# Shaping a minibinder against a Bacillaceae peroxiredoxin

A phenylalanine on one of the target's helices stands out at this site, with a leucine close by and a rim of lysines and arginines around it. The target is a peroxiredoxin from Bacillaceae, and the binder is a 74-residue miniprotein. Every structure and binding outcome here comes from a model, and none has been measured.

Target sequence: MGEHTFHFEGTWDGGYKGKGQITVGNLSTVISRAKSMDGLGEGTNPDEMLIGAAGSCFLMSLTYILDKGRIPVDRLTVSSTGTFYDDKDGVHFERLVHYPHIVLSKETSVNVDKVQKFIKLAEDRCMVSNAFHGNVDVVVKPIIEII

Starting binder: GNRHLKFKNIAEVEAAMEEVKDEVKGNDDAEETYYAALDIVAEFYEKEKEGLSEAEIQDYIQLLEQILRIALSL

A model of the two together, with the target as the first chain:
């Protein structure tokens, strides 16, 4: 039985419109509330960190799965957009859209349907997507390009 | 393919792959996906020389199940 632990440290100065300093592994940054939520808008915030975790997980899963599937990728980028709303119960993470741009590295008999099946597999295997199950609507909108 | 593949160990995967090989014959995308599964089996045996945890073994098996389902769906 294997167990893995990770560590977070943080400090905070001020009230709602204040800011803090955090360290999570090798990541070190300022945090504060977003200006759109009447905060200081310095550094990053929990909403961005959620999207960062999800985007990183999907990017890593996608590169791994495409490699395992022998899909000949030349370049791969992922951008992601998260939508949050708030109400009387707090702030809620509603929807996450991943936009992978996949450039295939050689003339291919590989059809788009095949590549899309591997993209779906990559999303299904993402640990963060599994943690979101039943709560966040996760959508993938790929652009597939052949050189 | 509408076939659901579930295996308890790598030997069951290999046995099923003999049948999958015949089913994908003549379809280039499916054949290439089948060969991707063969690469993963080879990788499994190389990593097993260094030792794999039970969780790592099950992850290989699940990945193979998923890739073989893709091969059969093409």
């Amino acid at each position: 039985m294997g167990e893995h632990t990770f560590h977070f440290e943080g400090t905070w100065d001020g009230g709602y419109k204040g800011k803090g300093q955090i360290t999570v592994g090798n990541l070190s940054t300022v945090i504060s509330r977003a200006k759109s939520m009447d905060g200081l808008g310095e550094g990053t915030n929990p909403d961005e960190m959620l999207i960062g975790a999800a985007g990183s997980c999907f990017l890593m899963s996608l590169t791994y799965i495409l490699d395992k599937g022998r899909i000949p990728v030349d370049r791969l980028t992922v951008s992601s957009t998260g939508t949050f709303y708030d109400d009387k119960d707090g702030v809620h993470f509603e929807r996450l859209v991943h936009y992978p741009h996949i450039v295939l590295s050689k003339e291919t008999s590989v059809n788009v349907d095949k590549v899309q099946k591997f993209i779906k597999l990559a999303e299904d295997r993402c640990m963060v997507s599994n943690a979101f199950h039943g709560n966040v609507d996760v959508v993938v909108k790929p652009i597939i390009e052949i050189i | 393919g509408n076939r659901h593949l579930k295996f308890k160990n790598i030997a069951e995967v290999e046995a099923a792959m003999e049948e999958v090989k015949d089913e994908v014959k003549g379809n280039d995308d499916a054949e290439e996906t089948y060969y991707a599964a063969l690469d993963i089996v080879a990788e499994f045996y190389e990593k097993e020389k260094e030792g794999l945890s039970e969780a790592e073994i099950q992850d290989y098996i699940q990945l193979l199940e998923q890739i073989l389902r893709i091969a059969l769906s093409l």

The binder meets the target mainly through its second and third helices. Helix 2 offers acidic side chains to the target's Lys68, Arg70 and Lys114, while helix 3 lies along the target's Tyr64, Lys117, Phe118, Leu121 and Arg125. Each trial makes substitutions in the parent sequence, meaning the best design so far, and is compared with it.

## Trial 1

Q: What happens when the binder takes E32K, D59M, I67K and L74I together? Its Glu32 and Asp59 form salt bridges with the target's Lys114 and Arg125. On helix 3, Ile67 rests against the target's Phe118, and just beyond that helix Leu74 lies against Lys114 and Lys117.

A: The set is predicted to destabilize the complex severely, and the parent sequence stays. The model cannot place the variant reliably, so its contacts are unknown. Removing two acids and adding two lysines probably suits this positively charged site poorly, although no single substitution can be blamed.

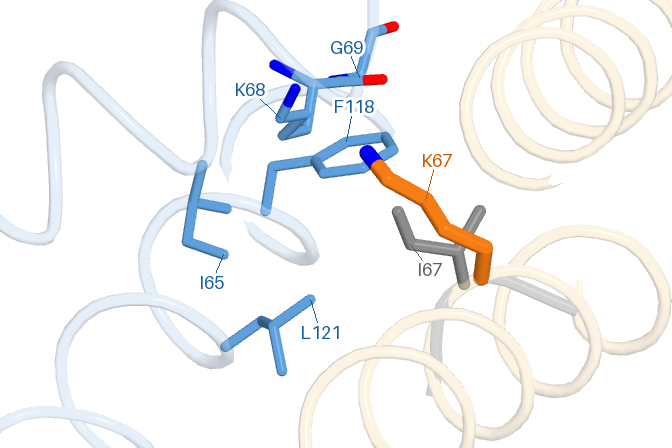
I67K, with the variant laid onto the parent's pose near target Ile65, Lys68, Gly69, Phe118 and Leu121; in the close-ups, old side chains are gray, new ones orange and target residues blue. Each close-up shows one of several predicted models, with close polar atoms joined by dashes; a bond that most other predictions lack is treated as absent in the text.

## Trial 2

Q: Binder Ile70, on helix 3, nestles against the target's Lys117, Phe118 and Leu121. What does I70V do?

A: Computed binding goes down, so Ile70 is retained. Val70 still meets Lys117 and Phe118 but no longer reaches Leu121, and the salt bridge from binder Asp29 to target Lys114 also disappears. Valine is one carbon smaller, which likely leaves this hydrophobic patch less well filled.

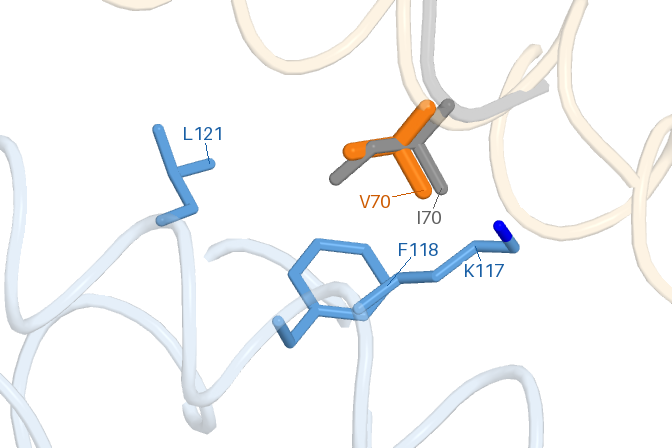
I70V beside target Lys117, Phe118 and Leu121.

## Trial 3

Q: Binder Ile67, also on helix 3, touches only the target's Phe118. How does I67F fare?

A: This variant is predicted to bind more tightly and becomes the parent sequence. Phe67 keeps Phe118 and also reaches the target's Lys68, Gly69 and Leu121, although binder Thr33 loses its contact with Phe118. The broad, flat ring appears to span the space between two target helices, covering surface that isoleucine cannot.

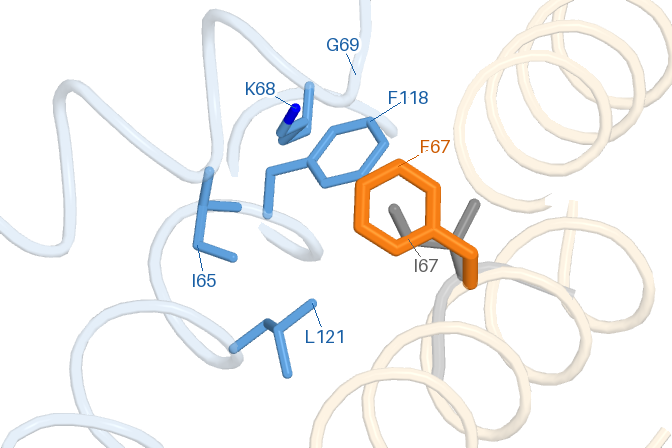
I67F among target Ile65, Lys68, Gly69, Phe118 and Leu121.

## Trial 4

Q: What follows from Q58A, given that binder Gln58 sits on helix 3 without a lasting target contact?

A: Computed binding is essentially unchanged, and the substitution is not kept. Ala58 also stays clear of the target. A position can belong to an interface helix without taking part in the interface.

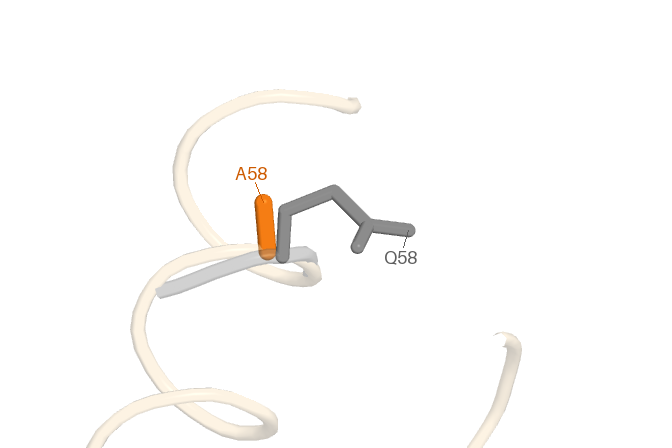
Q58A, with no target residue near enough to draw.

## Trial 5

Q: Gly1 opens the binder chain, in a loop with no steady hold on the target. What is the effect of G1N?

A: The variant is predicted to bind about as well as the parent sequence, which remains in place. Asn1 finds no partner on the target for its amide group.

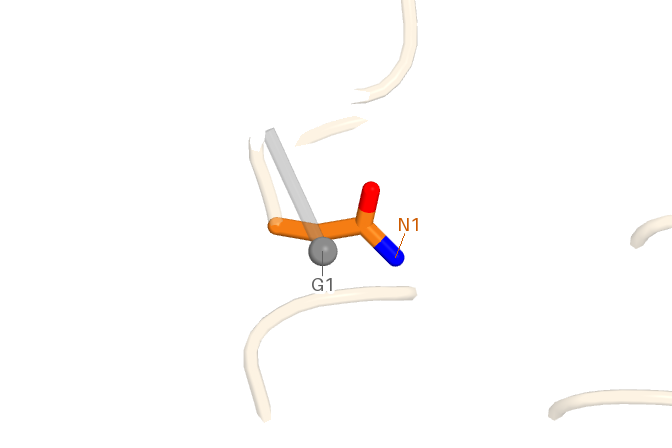
G1N, with no target residue in range.

## Trial 6

Q: How does the complex respond to I57T? Binder Ile57 lies on helix 3 and has no persistent target contact.

A: The predicted stability of the complex hardly moves, and Ile57 stays. Thr57 makes no regular contact either, which may be why a smaller, more polar side chain is tolerated.

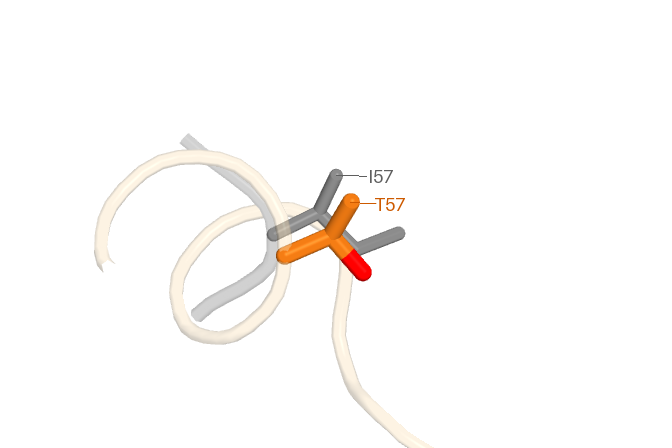
I57T, too far from the target for any of its residues to appear.

## Trial 7

Q: What do D29Y, A36V, Q66E and L74K do in combination? Binder Asp29 hydrogen-bonds to the target's Asn111 and forms a salt bridge with Lys114, and Ala36 sits against Gly69 and Arg70. Binder Gln66 lies along Leu121 and Arg125, hydrogen-bonding to the latter, while Leu74 touches Lys114 and Lys117.

A: Computed binding goes down steeply, and the set is discarded. No dependable bound arrangement emerges, so any explanation rests on the parent's structure. Tyr29 gives up a favorable charge, Lys74 would bring a positive charge toward the target's lysines, and Val36 may crowd a close fit. Their separate effects, and that of Glu66, remain unknown.

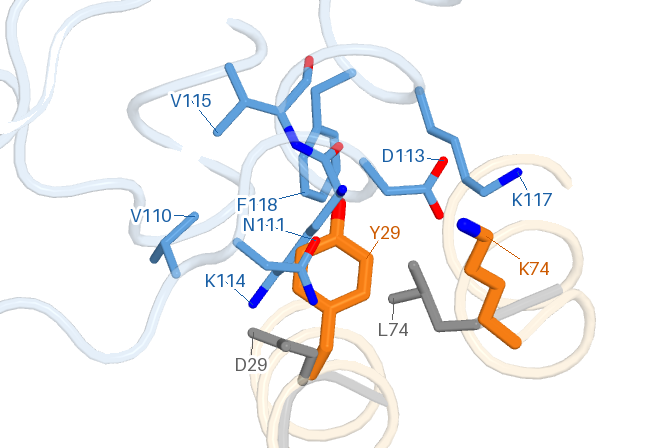
D29Y and L74K, with the variant laid onto the parent's pose near target Asn111, Lys114, Lys117 and Phe118.

## Trial 8

Q: Binder Ile10 belongs to helix 1 and does not engage the target. What comes of I10M?

A: The model predicts no real change in binding, so the parent sequence stands. Met10 likewise stays off the target, and one hydrophobic side chain seems to serve about as well as the other.

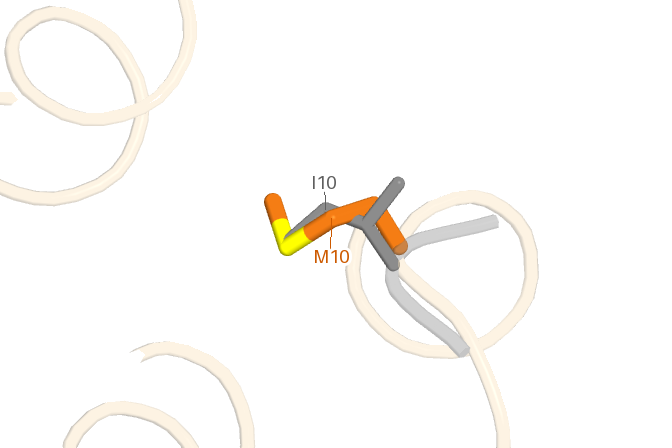
I10M, with no target residue close enough to show.

## Trial 9

Q: How does the binder fare with V20I, K25R, Y34W and R69E? Val20 is on helix 1, Lys25 in a loop, Tyr34 on helix 2 and Arg69 on helix 3, and none has a steady target contact.

A: The combination is predicted to stabilize the complex, and all four substitutions enter the parent sequence. None of the new residues holds a contact with the target, so contacts do not explain the gain. R69E makes the binder more negative, which could suit the basic site, and the others might adjust the binder's own packing. Neither idea is tested separately here.

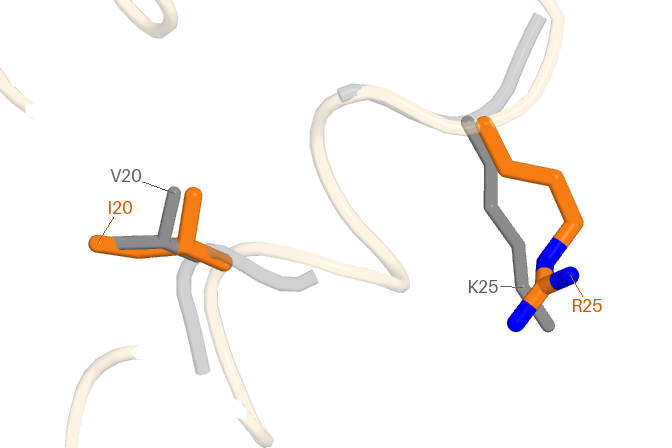
V20I and K25R, with no target residue near enough to include.

## Trial 10

Q: What is the result of E32D, Q62D, Q66E and F67L? Binder Glu32 forms a salt bridge with the target's Lys114, and Gln62 grazes Arg125. Binder Gln66 touches Leu121 and hydrogen-bonds to Arg125, while Phe67 contacts Lys68, Gly69, Phe118 and Leu121.

A: The variant is predicted to bind far more weakly and is set aside. Asp32 only brushes the target's Arg70 and Lys114, and Asp62 still just grazes Arg125. Glu66 keeps Leu121 but loses the hydrogen bond and sits near the like charge of target Asp124. Leu67 retains only Phe118, and binder Ala36 loses Arg70. Shorter reach and local repulsion plausibly add up, suggesting that even at a basic site an added acid needs the right neighbors.

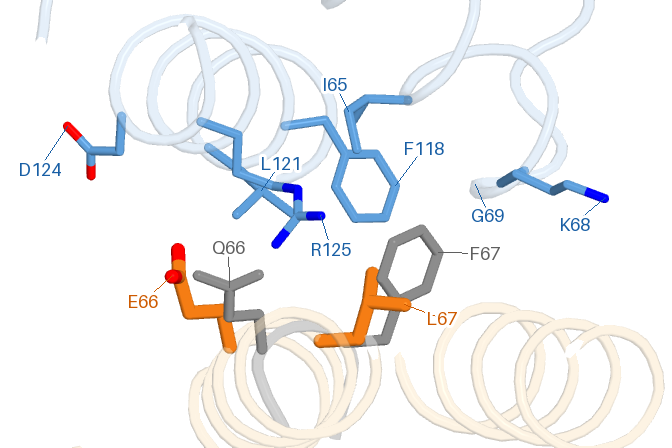
F67L and Q66E near target Lys68, Gly69, Phe118, Leu121, Asp124 and Arg125.

## Trial 11

Q: Where do R25K, W34S, Y35D and F67M lead? Binder Arg25 and Trp34 have no lasting target contacts, and Tyr35, on helix 2, skims the target's Arg70. Binder Phe67 lies against Lys68, Gly69, Phe118 and Leu121.

A: Computed binding goes down, leaving the parent sequence as it is. Lys25 and Ser34 stay off the target, and Asp35 only skims Arg70. Met67 touches Phe118 alone, as isoleucine and leucine do at this position. Losing the ring is a likely contributor, though the other substitutions, including the much smaller Ser34, could share the cost.

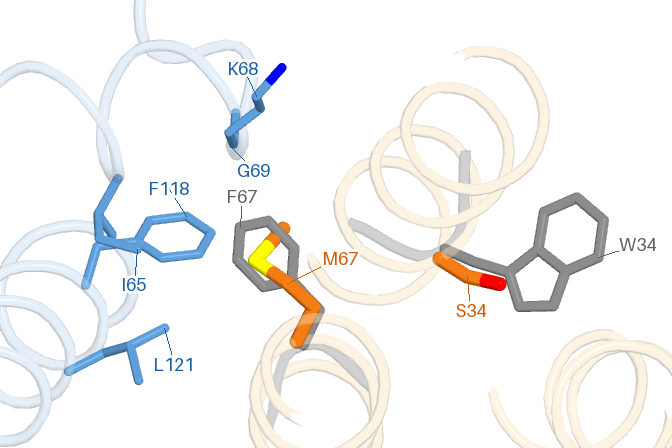
F67M and W34S, shown with target Ile65, Lys68, Gly69, Phe118 and Leu121.

## Trial 12

Q: What does W34Y do alone? It restores the starting residue at a helix 2 position where binder Trp34 holds no target contact.

A: Predicted binding stays about level, and Trp34 remains. Tyr34 does not engage the target either. Since the two aromatic residues perform alike, Y34W is unlikely to account for the gain in trial 9 by itself.

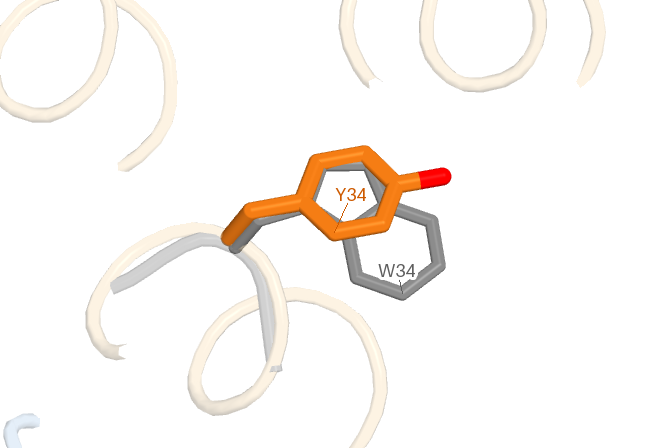
W34Y, with no target residue within drawing distance.

## Trial 13

Q: How do E32D, Y35E, A36S and E69R affect the complex? Binder Glu32 pairs with the target's Lys114, Tyr35 lightly touches Arg70, and Ala36 fits against Gly69 and Arg70. Binder Glu69 has no steady target contact.

A: Together they are predicted to destabilize the complex greatly, and none is carried forward. Glu35 gains a salt bridge with the target's Arg70, and Ser36 hydrogen-bonds to the backbone of Lys68 in place of alanine's snug packing. Asp32 again falls short of a salt bridge with Lys114. Binder Arg69 makes no contact but restores a positive charge. The new polar bonds apparently fail to offset the other changes, whose individual costs cannot be separated.

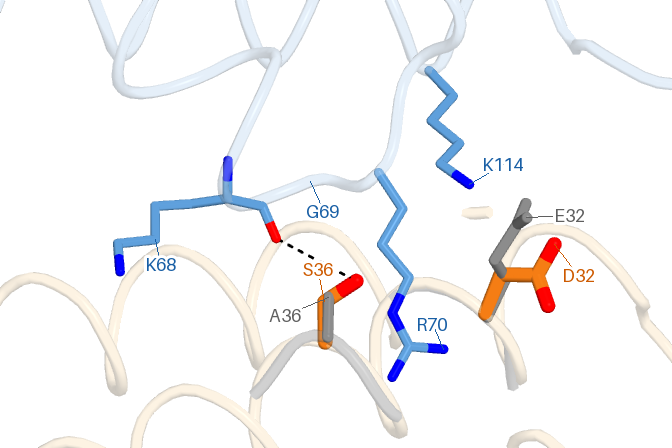
A36S and E32D facing target Lys68, Gly69, Arg70 and Lys114.

## Trial 14

Q: What happens with Y35D, Q62W, Q66W and F67Q? Binder Tyr35 and Gln62 make glancing contact with the target's Arg70 and Arg125, respectively. Binder Gln66 meets Leu121 and hydrogen-bonds to Arg125, and Phe67 rests on Lys68, Gly69, Phe118 and Leu121.

A: Binding is predicted to be much weaker, so the parent sequence holds. The model finds no trustworthy placement for this variant. A polar glutamine may suit the hydrophobic surface under position 67 poorly, and two bulky tryptophans could crowd the area around Arg125, but no new contacts are available to confirm either idea.

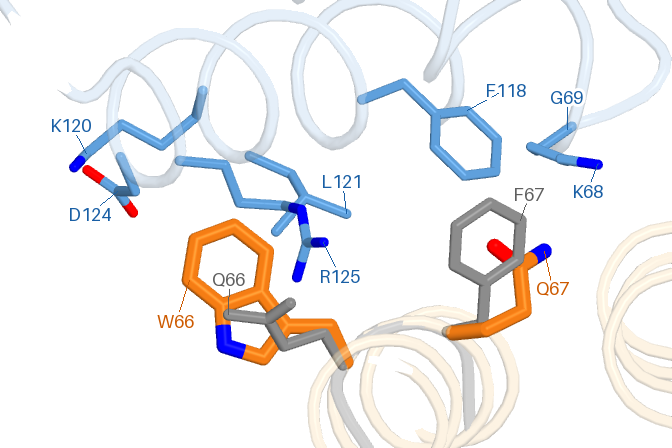
Q66W and F67Q, with the variant laid onto the parent's pose near target Lys68, Gly69, Phe118, Leu121, Asp124 and Arg125.

## Trial 15

Q: Binder Glu18, on helix 1, has no regular partner on the target. What is the effect of E18V?

A: Computed binding holds roughly steady, and the substitution is not adopted. Val18 also stays away from the target. Removing an acid here costs nothing evident, which suggests that the location of a charge matters.

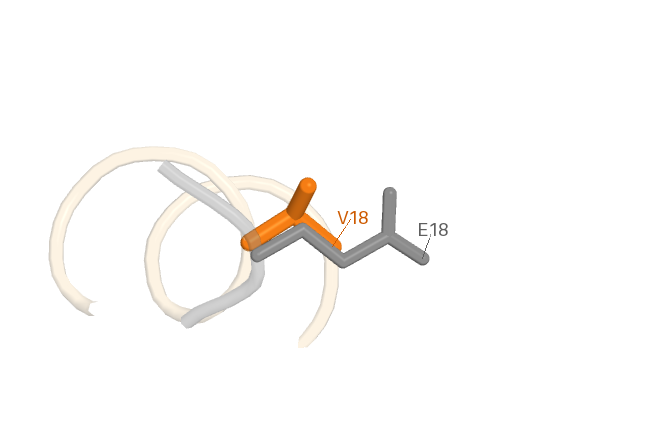
E18V, with no target residue nearby to draw.

## Trial 16

Q: What does G1N do in the current parent sequence, where binder Gly1 still has no sustained target contact?

A: Once more the complex is predicted to be about as stable as before, and Gly1 stays. Asn1 remains free of the target, as in trial 5.

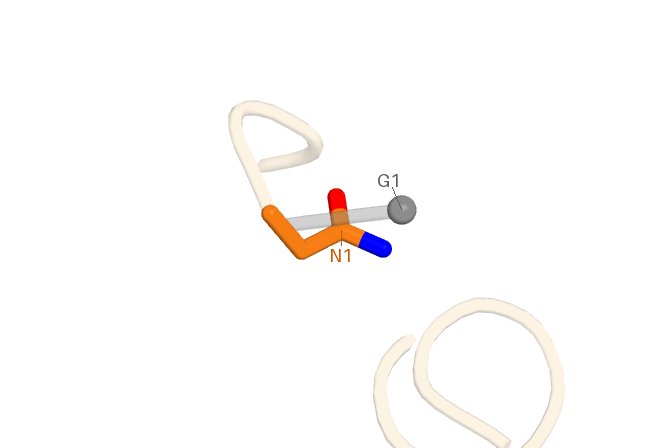
G1N, with the old binder laid onto the new pose and no target residue close enough to draw.

## The resulting design

The best design is the one from trial 9, carrying V20I, K25R, Y34W, I67F and R69E. It is predicted to bind more tightly than the starting binder, and its interface is modelled with confidence.

Final binder: GNRHLKFKNIAEVEAAMEEIKDEVRGNDDAEETWYAALDIVAEFYEKEKEGLSEAEIQDYIQLLEQFLEIALSL

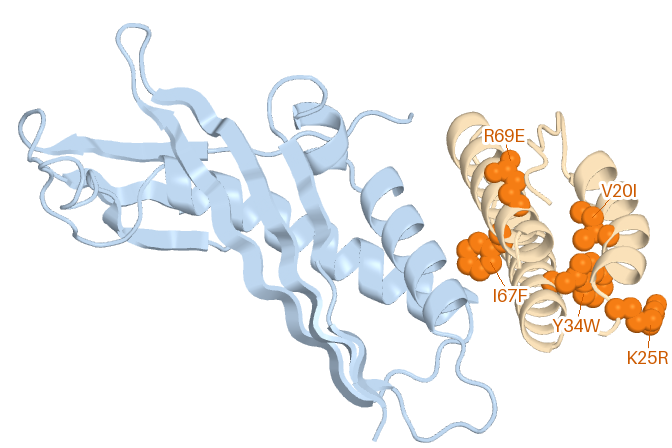
The whole final complex, with the target pale blue, the binder pale orange and side chains that differ from the start as orange spheres.

## What this target wants from a binder

The predictions favor a well-filled hydrophobic center around the target's Phe118 and Leu121. The clearest evidence comes from single substitutions in the binder: phenylalanine outperforms isoleucine at position 67, and isoleucine outperforms valine at position 70. Binder Leu63, Leu74, Ile40 and the small Ala36 extend the modelled packing, though none is tested alone.

Around that center, the predictions favor acids that reach the basic rim. Binder Asp29 and Glu32 pair with target Lys114, Asp39 with Arg70, Glu43 with Lys68, and Asp59 with Arg125. Asp29 also hydrogen-bonds to target Asn111, and the neutral Gln66 to Arg125.

The predictions argue against shrinking binder position 70 or giving up the ring at 67. With less certainty, because these changes come in groups, they also disfavor shortening Glu32, replacing Ala36, placing an acid near the target's Asp124, and turning lysines toward the site. Single substitutions away from the interface leave computed binding about the same, although one group of such changes improves it for reasons the contacts do not reveal.